Mutating a minibinder against a plant ABC transporter domain

The target is an ABC transporter domain-containing protein from Mesangiospermae.

Target sequence: MLPATPGTVAYNVRYGPKLRGKELTEAEVQNLLNLADLDPAMSSKPATELSVGQAQRVALARTLANEPEVLLLDEPTSALDPISTQNIEDTIVRLNKTRGLTAVIVSHSVKQIQRIADLVCLLVAGEIVEVLPPSELSSAKHPMARRFLELS

Starting binder sequence: MKADYRFFSKGMLKLARILQELEEEYGINVEFASFRGDRYDEEYDYEDDDVSVAALFPGRNRERIRRFFIRHIRR

The predicted pose of the binder on its target:
């Protein structure tokens, strides 16, 4: 859940670090926006004027501002067009490979999971039932997971 | 930062708890965000609590993280 603040994009990106006494520079804010595939020039724009996809990118930038070692994202590209989706996916993969970021991305799009995942975690009724490579998804054994994957 | 768990699916909630255990056990920084609150088209949103699928990208300490998730498999 994202705070519904009337502040600017920059204010929102600075929010977490500011609670810990860290003042991000404007350059740092703009770098985070760029990582999240948002035009850095939008840093001064009121958050209330953002599209749903722009708000998602700001939320990602805001989360990255806390410098996580592990990042759990729930449907981070669901409101994005295909090009923006690919850009966000590329950012996560790049951070994983270059900075050792561990990412966990929850998605109901099986095609997206198969395309991007290193490993796939299947959960049924809130419990992990299988962890397997994406190439082995067709061999999933749990009945509810198989039904879900077949209908997707 | 404290998350508002009211909007987490059961799968997301389990993953968040597992990652909090990881954070506590190894002293690593975990952040999470949910974007479900930005989707209100329930007719086309199959956010079904029965099944969740997550892409896992182990980074630093890959084998430790992989084993940590496998350790939580329910039977």
């Amino acid at each position: 859940m994202l705070p519904a603040t009337p502040g600017t994009v920059a204010y929102n990106v600075r929010y977490g670090p500011k609670l810990r006494g860290k003042e991000l520079t404007e350059a740092e804010v703009q770098n985070l926006l760029n990582l999240a595939d948002l035009d850095p020039a939008m840093s001064s724009k009121p958050a209330t004027e953002l599209s749903v996809g722009q708000a998602q990118r700001v939320a990602l930038a805001r989360t990255l501002a806390n410098e996580p070692e592990v990042l759990l994202l729930d449907e981070p590209t669901s409101a994005l067009d295909p090009i923006s989706t690919q850009n966000i996916e590329d950012t996560i993969v790049r951070l994983n490979k270059t900075r050792g970021l561990t990412a966990v991305i929850v998605s109901h799009s099986v095609k997206q999971i198969q395309r991007i995942a290193d490993l796939v975690c299947l959960l049924v009724a809130g419990e992990i039932v299988e962890v397997l490579p994406p190439s082995e998804l067709s061999s999933a054994k749990h009945p509810m997971a198989r039904r879900f994957l077949e209908l997707s | 930062m404290k998350a508002d768990y009211r909007f987490f699916s059961k799968g997301m909630l389990k993953l968040a708890r597992i990652l909090q255990e990881l954070e506590e056990e190894y002293g690593i920084n975990v952040e999470f965000a949910s974007f479900r609150g930005d989707r209100y088209d329930e007719e086309y949103d199959y956010e079904d609590d029965d099944v969740s699928v997550a892409a896992l990208f182990p980074g630093r300490n890959r084998e430790r993280i992989r084993r940590f998730f496998i350790r939580h498999i329910r039977r």

All structures and binding effects here are predicted by computation, and none has been measured.

1. Problem: A55, in the binder's second strand, pairs its backbone with target I105 and touches I113 and A117. What does A55→I do? Solution: It is predicted to be deleterious, so the starting sequence remains the parent sequence. Isoleucine keeps the pairing and adds side-chain contacts with target I105, Q112 and I116, but binder S34 loses its hydrogen bond to target D74. The extra bulk may shift the binder's fit.

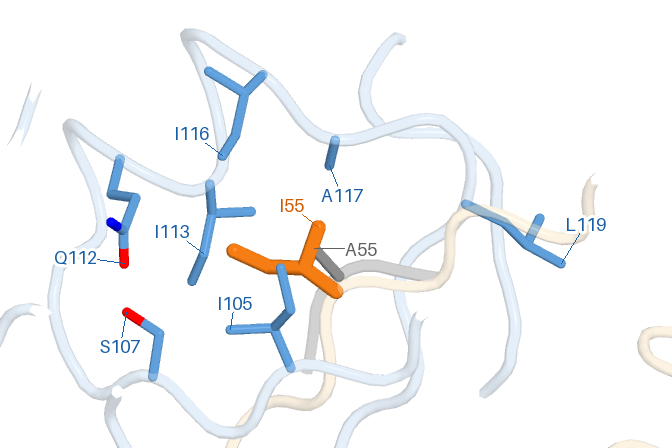
A55→I near target I105, I113 and I116, with the old side chain gray, the new one orange and target residues blue. Dashes in these pictures mark polar contacts in a single prediction; the text goes by what most predictions agree on, which may be fewer bonds.

2. Problem: Binder L56, in the same strand, makes backbone hydrogen bonds with target D118 and L119 and rests against L119, while helical H72 grazes target I128. How do L56→K and H72→W fare together? Solution: Predicted binding is sharply reduced. Lysine forms a salt bridge with target D118 but gives up both original backbone links, and tryptophan still only grazes I128. Disrupted strand pairing is a plausible cause, though neither mutation is isolated.

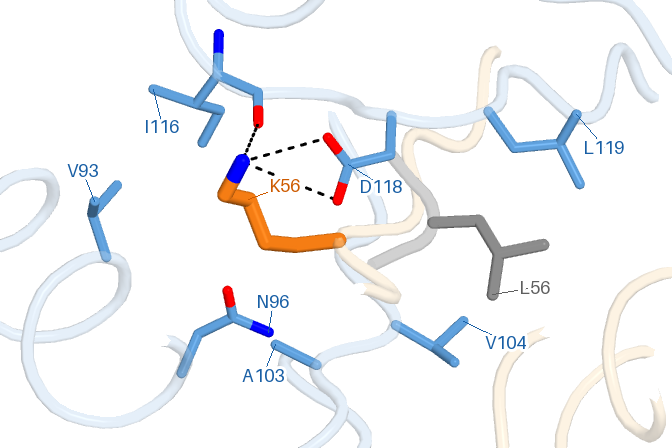
L56→K near target A103, D118 and L119.

3. Problem: K14, in the binder's first helix, touches target L123 and G126 and forms a salt bridge with E127. F69, in its second helix, lightly brushes target V104, C121, I128 and V131. What follows from K14→E with F69→Y? Solution: The design scores far below the parent sequence. The salt bridge disappears, and tyrosine settles against target I128 and V131. An acid near E127 or a hydroxyl in nonpolar surroundings could each be costly.

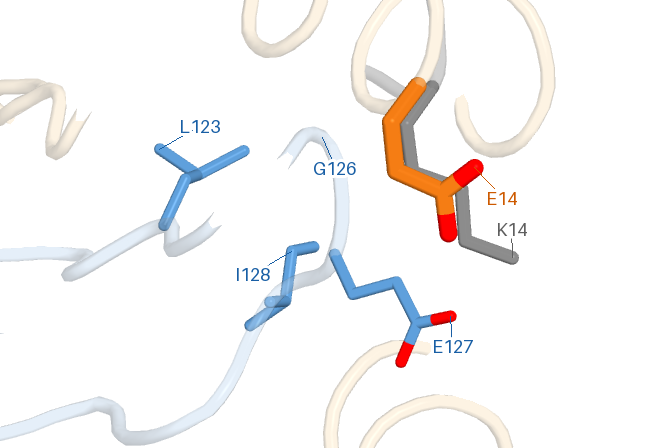
K14→E near target L123, G126 and E127.

4. Problem: Binder loop residue N29 hydrogen-bonds to the backbone of target N66, E67, E69 and V70. Does N29→R change anything? Solution: The mutation is predicted to be neutral and is not kept. Arginine preserves these bonds and adds a contact with target E67. Several of the bonds use the binder's backbone, which may explain the tolerance.

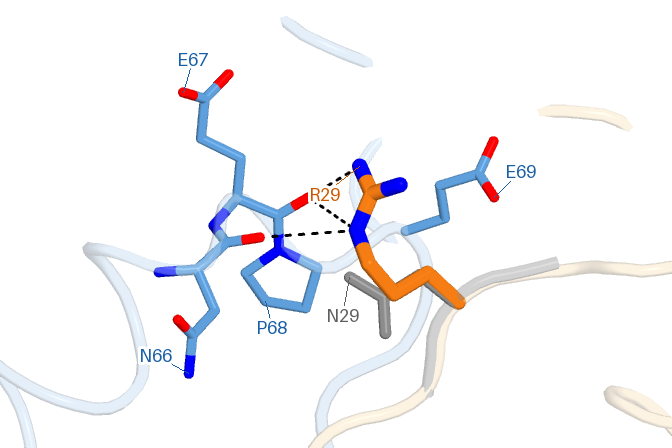
N29→R near target N66, E67 and E69.

5. Problem: M12, in the binder's first helix, touches target L72 and D74, and R62, in the second, forms a salt bridge with target D118. What is the effect of M12→V with R62→Y? Solution: Predicted binding is improved, and this design becomes the parent sequence. Valine contacts target D74 and V106, while tyrosine lies against D118 and L119. Better packing may outweigh the lost salt bridge, but the credit belongs to the pair.

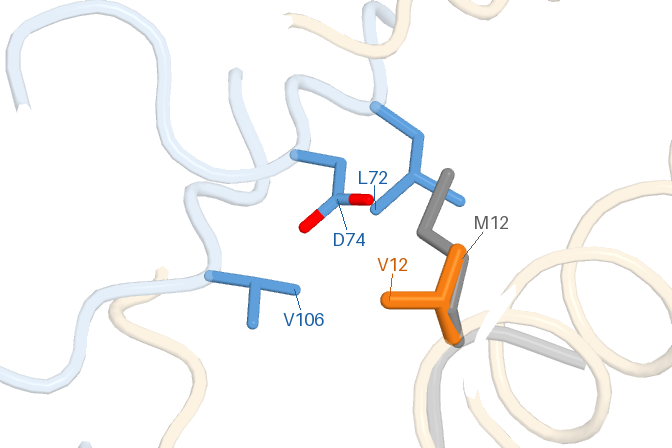
M12→V near target L72, D74 and V106.

6. Problem: A33, in the binder's first strand, pairs with the backbone of target L72 and D74 and touches T63. How does A33→T compare? Solution: It scores below the parent sequence. Threonine keeps the pairing, reaches target A59 and hydrogen-bonds to T63. These contacts do not explain the decline, although a branched, polar side chain may fit poorly against this target helix.

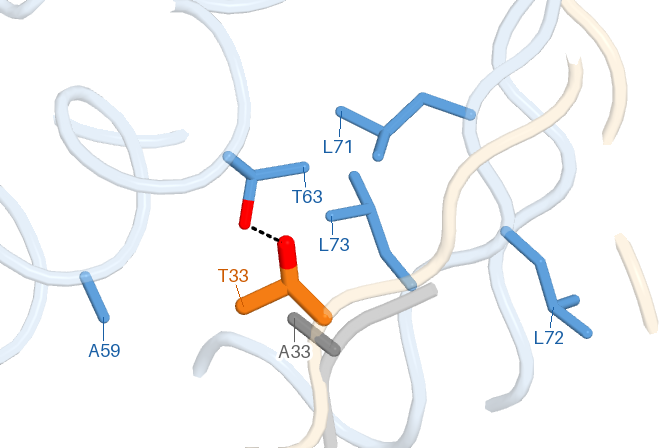
A33→T near target A59, T63 and L72.

7. Problem: Binder E31, in the first strand, pairs with target V70 and L72, touches T63, N66 and P68, and forms a salt bridge with R20. A54, in the second, pairs with target C121. What happens with E31→L and A54→L? Solution: The combination is predicted to be strongly deleterious. L31 loses the salt bridge, while L54 gains side-chain contacts with target V104, V106, C121 and L123. Binder K14 also loses its salt bridge to target E127. Lost charge pairs, crowding at position 54 or both may be responsible.

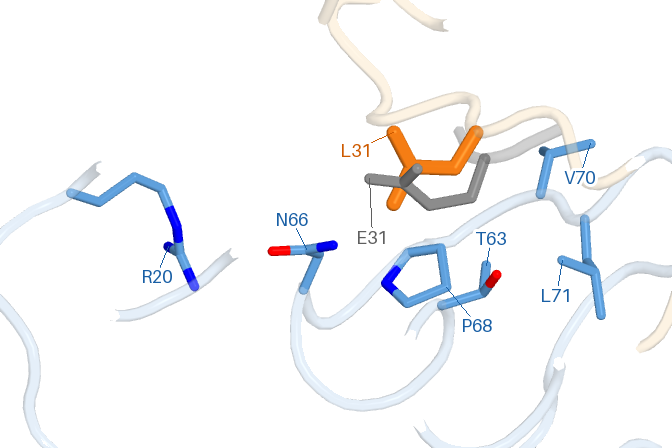
E31→L near target R20, T63, N66 and P68.

8. Problem: I73, in the binder's terminal loop, leans on target V129 and V131. What does I73→H do? Solution: This design scores above the parent sequence and replaces it. Histidine contacts target I128, V129 and E130 and hydrogen-bonds to the V129 backbone. A polar ring probably suits this strand because it can both pack and bond.

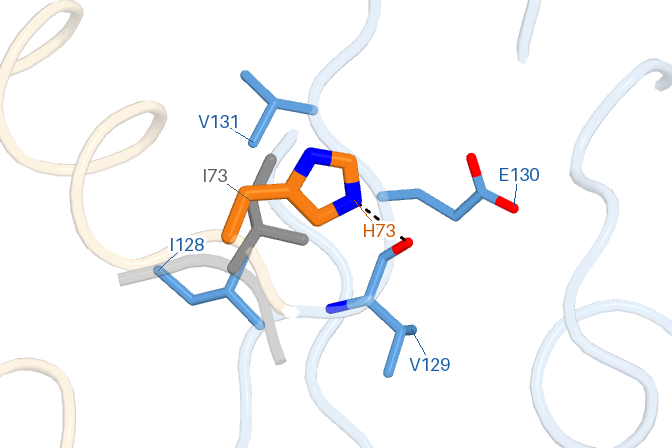
I73→H near target I128, V129, E130 and V131.

9. Problem: Binder loop residue F35 touches target Q56, A59, L60, L73, E75 and P76, and strand residue V53 touches target I113, L122 and F148. How do F35→L and V53→L fare? Solution: Predicted binding is unchanged, and neither is kept. L35 loses target L60, L73 and E75 but gains a backbone hydrogen bond to Q56, while L53 adds V110. Both sites may accept similar hydrophobic residues, or the effects may cancel.

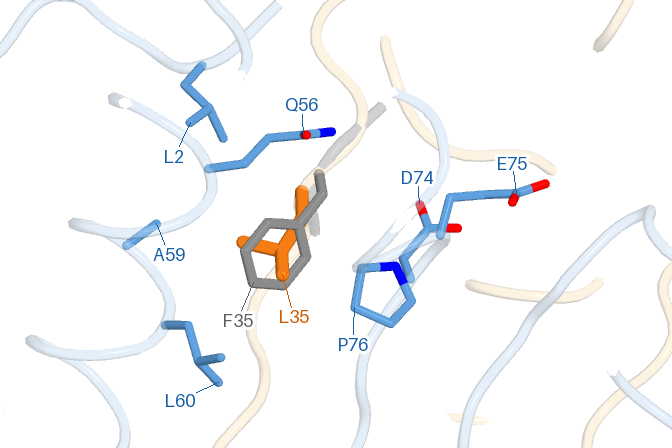
F35→L near target Q56, A59, L60 and P76.

10. Problem: Binder loop residue R36 touches target D74 and E75, forming a salt bridge with D74. What does R36→N do? Solution: It is predicted to be neutral, and arginine stays. Asparagine retains only the contact with target E75, suggesting that this salt bridge contributes little.

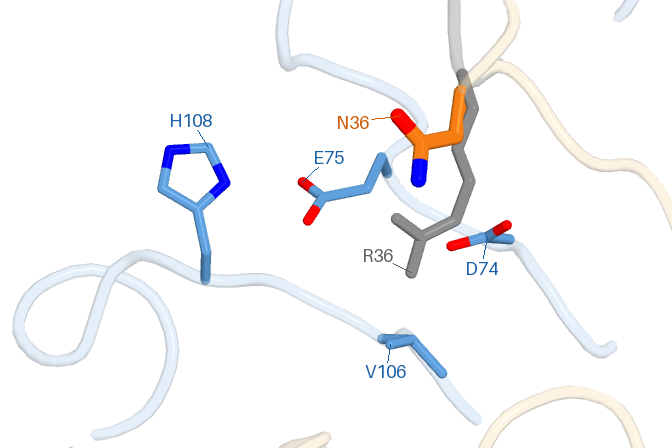
R36→N near target D74 and E75.

11. Problem: Binder loop residue F57 sits against target I92, A103, I105 and I116, and helical I65 against target V70, T102 and V104. What comes of F57→R with I65→V? Solution: The design scores level with the parent sequence, which stands. Arginine loses target I92 but keeps the other contacts and hydrogen-bonds to the I116 backbone, while valine touches only V70. Arginine's hydrocarbon stem may partly substitute for the ring.

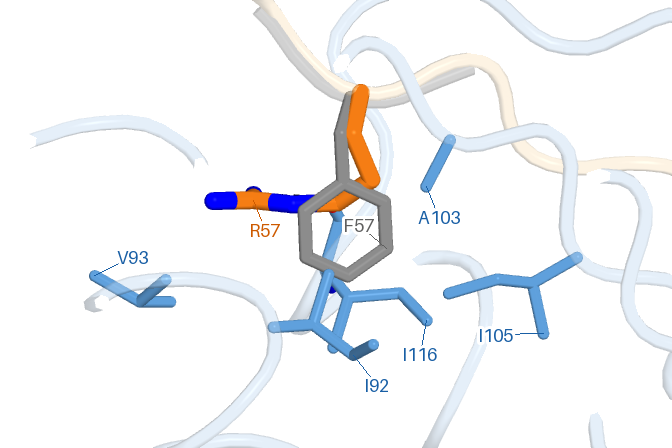
F57→R near target I92, A103, I105 and I116.

12. Problem: With binder I65 retained, what does F57→R alone do at that nonpolar patch around target I92 and I105? Solution: Predicted binding is reduced. Arginine now leaves both residues, hydrogen-bonds to target N96 and forms a salt bridge with D118, but approaches the like-charged K97. Lost packing and repulsion probably outweigh the new bonds. The smaller V65 in design 11 may have allowed a better placement.

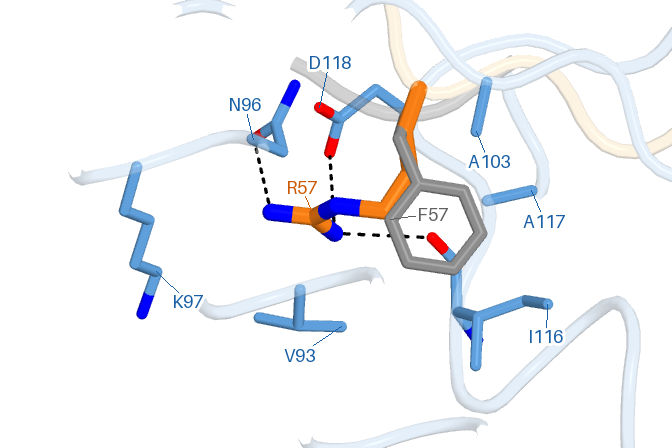
F57→R near target N96, K97, I116 and D118.

13. Problem: Binder L56 still pairs with target D118 and L119 and rests against L119. How does L56→V compare? Solution: Predicted binding is unchanged, so leucine stays. Valine, a hydrophobic residue well suited to strands, preserves the pairing and also touches target V104, which is consistent with its being tolerated.

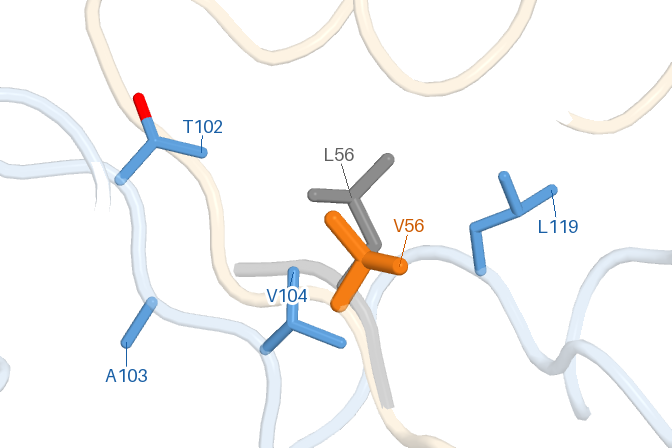
L56→V near target V104 and L119.

14. Problem: Binder A54 meets target C121 through backbone hydrogen bonding. What is the effect of A54→V? Solution: The mutation is predicted to be deleterious. Valine adds side-chain contact with C121, but binder I18, S52 and A55 lose packing against target I128, L123 and I116, respectively. Alongside design 7, this suggests little spare room at position 54.

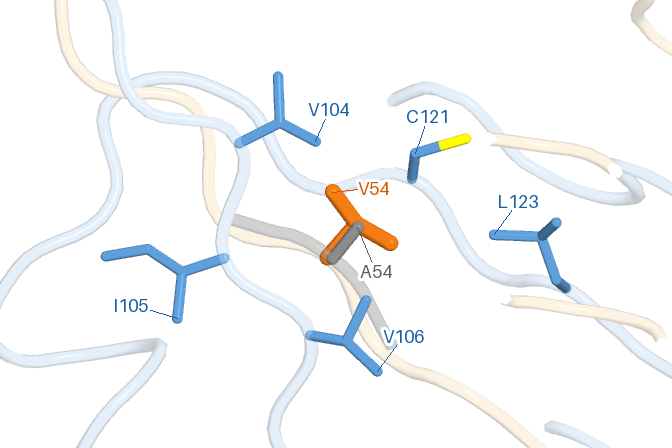
A54→V near target V104, V106 and C121.

15. Problem: Binder loop residue N61 touches target V70 and hydrogen-bonds through its backbone to T102. Does N61→Q matter? Solution: It is predicted to be neutral and is not adopted. Glutamine keeps both interactions, so the extra methylene appears to make little difference.

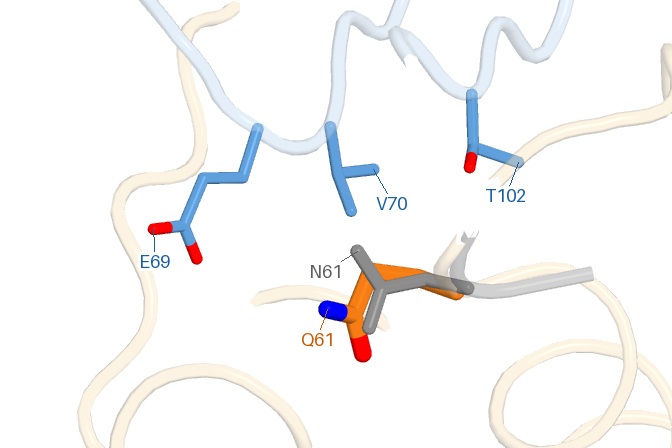
N61→Q near target V70 and T102.

16. Problem: Binder L56 contacts target L119, and F57 contacts target I92, A103, I105 and I116. What happens when L56→V and F57→R are combined? Solution: The design scores far below the parent sequence. Valine keeps its strand pairing, but arginine again leaves target I92 and I105 and lies near K97. Binder R60 and N61 also lose their hydrogen bonds to target T102. A change tolerated alone seems to compound the cost of arginine, perhaps by displacing the following loop.

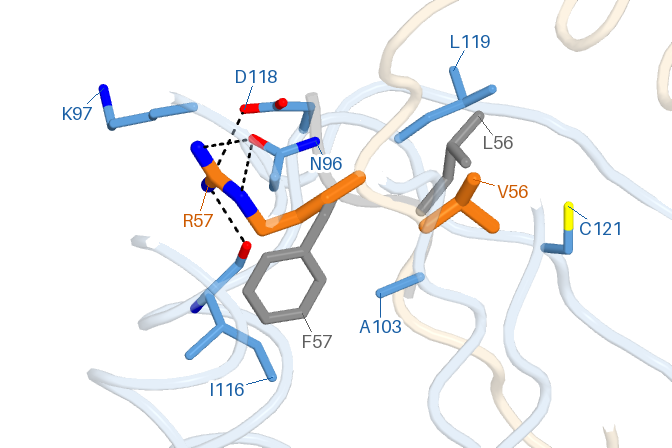
F57→R with L56→V near target N96, K97, D118 and L119.

Design 8 is the best overall. It carries M12→V, R62→Y and I73→H, scores above the starting binder and has a confidently predicted interface.

Final binder sequence: MKADYRFFSKGVLKLARILQELEEEYGINVEFASFRGDRYDEEYDYEDDDVSVAALFPGRNYERIRRFFIRHHRR

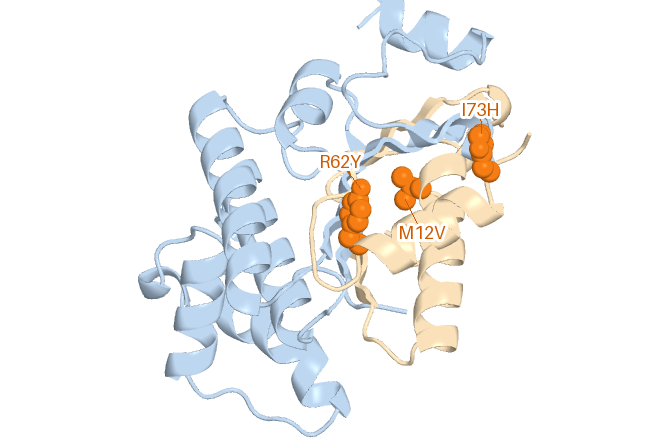
The final complex, with the target pale blue, the binder pale orange and side chains that differ from the start as orange spheres.

The predictions favor a binder that pairs its backbone with the target's strands: positions 29–35 along target E69–D74, and 52–57 along target A103–S107 and D118–L123. Within these stretches they favor alanine at 33, 54 and 55, a hydrophobic residue at 35 and 53, leucine or valine at 56, and phenylalanine at 57 against target I92, I105 and I116. Elsewhere they favor V12 together with Y62, and H73 beside the target V129 backbone. Binder K14, E31 and F69 are reasonable to retain, though each was changed only in a pair, while positions 29, 36 and 61 tolerate the polar replacements tried. The predictions argue against enlarging the three alanines, placing positive charge at 56 or 57, and assuming that an added contact or salt bridge will strengthen binding.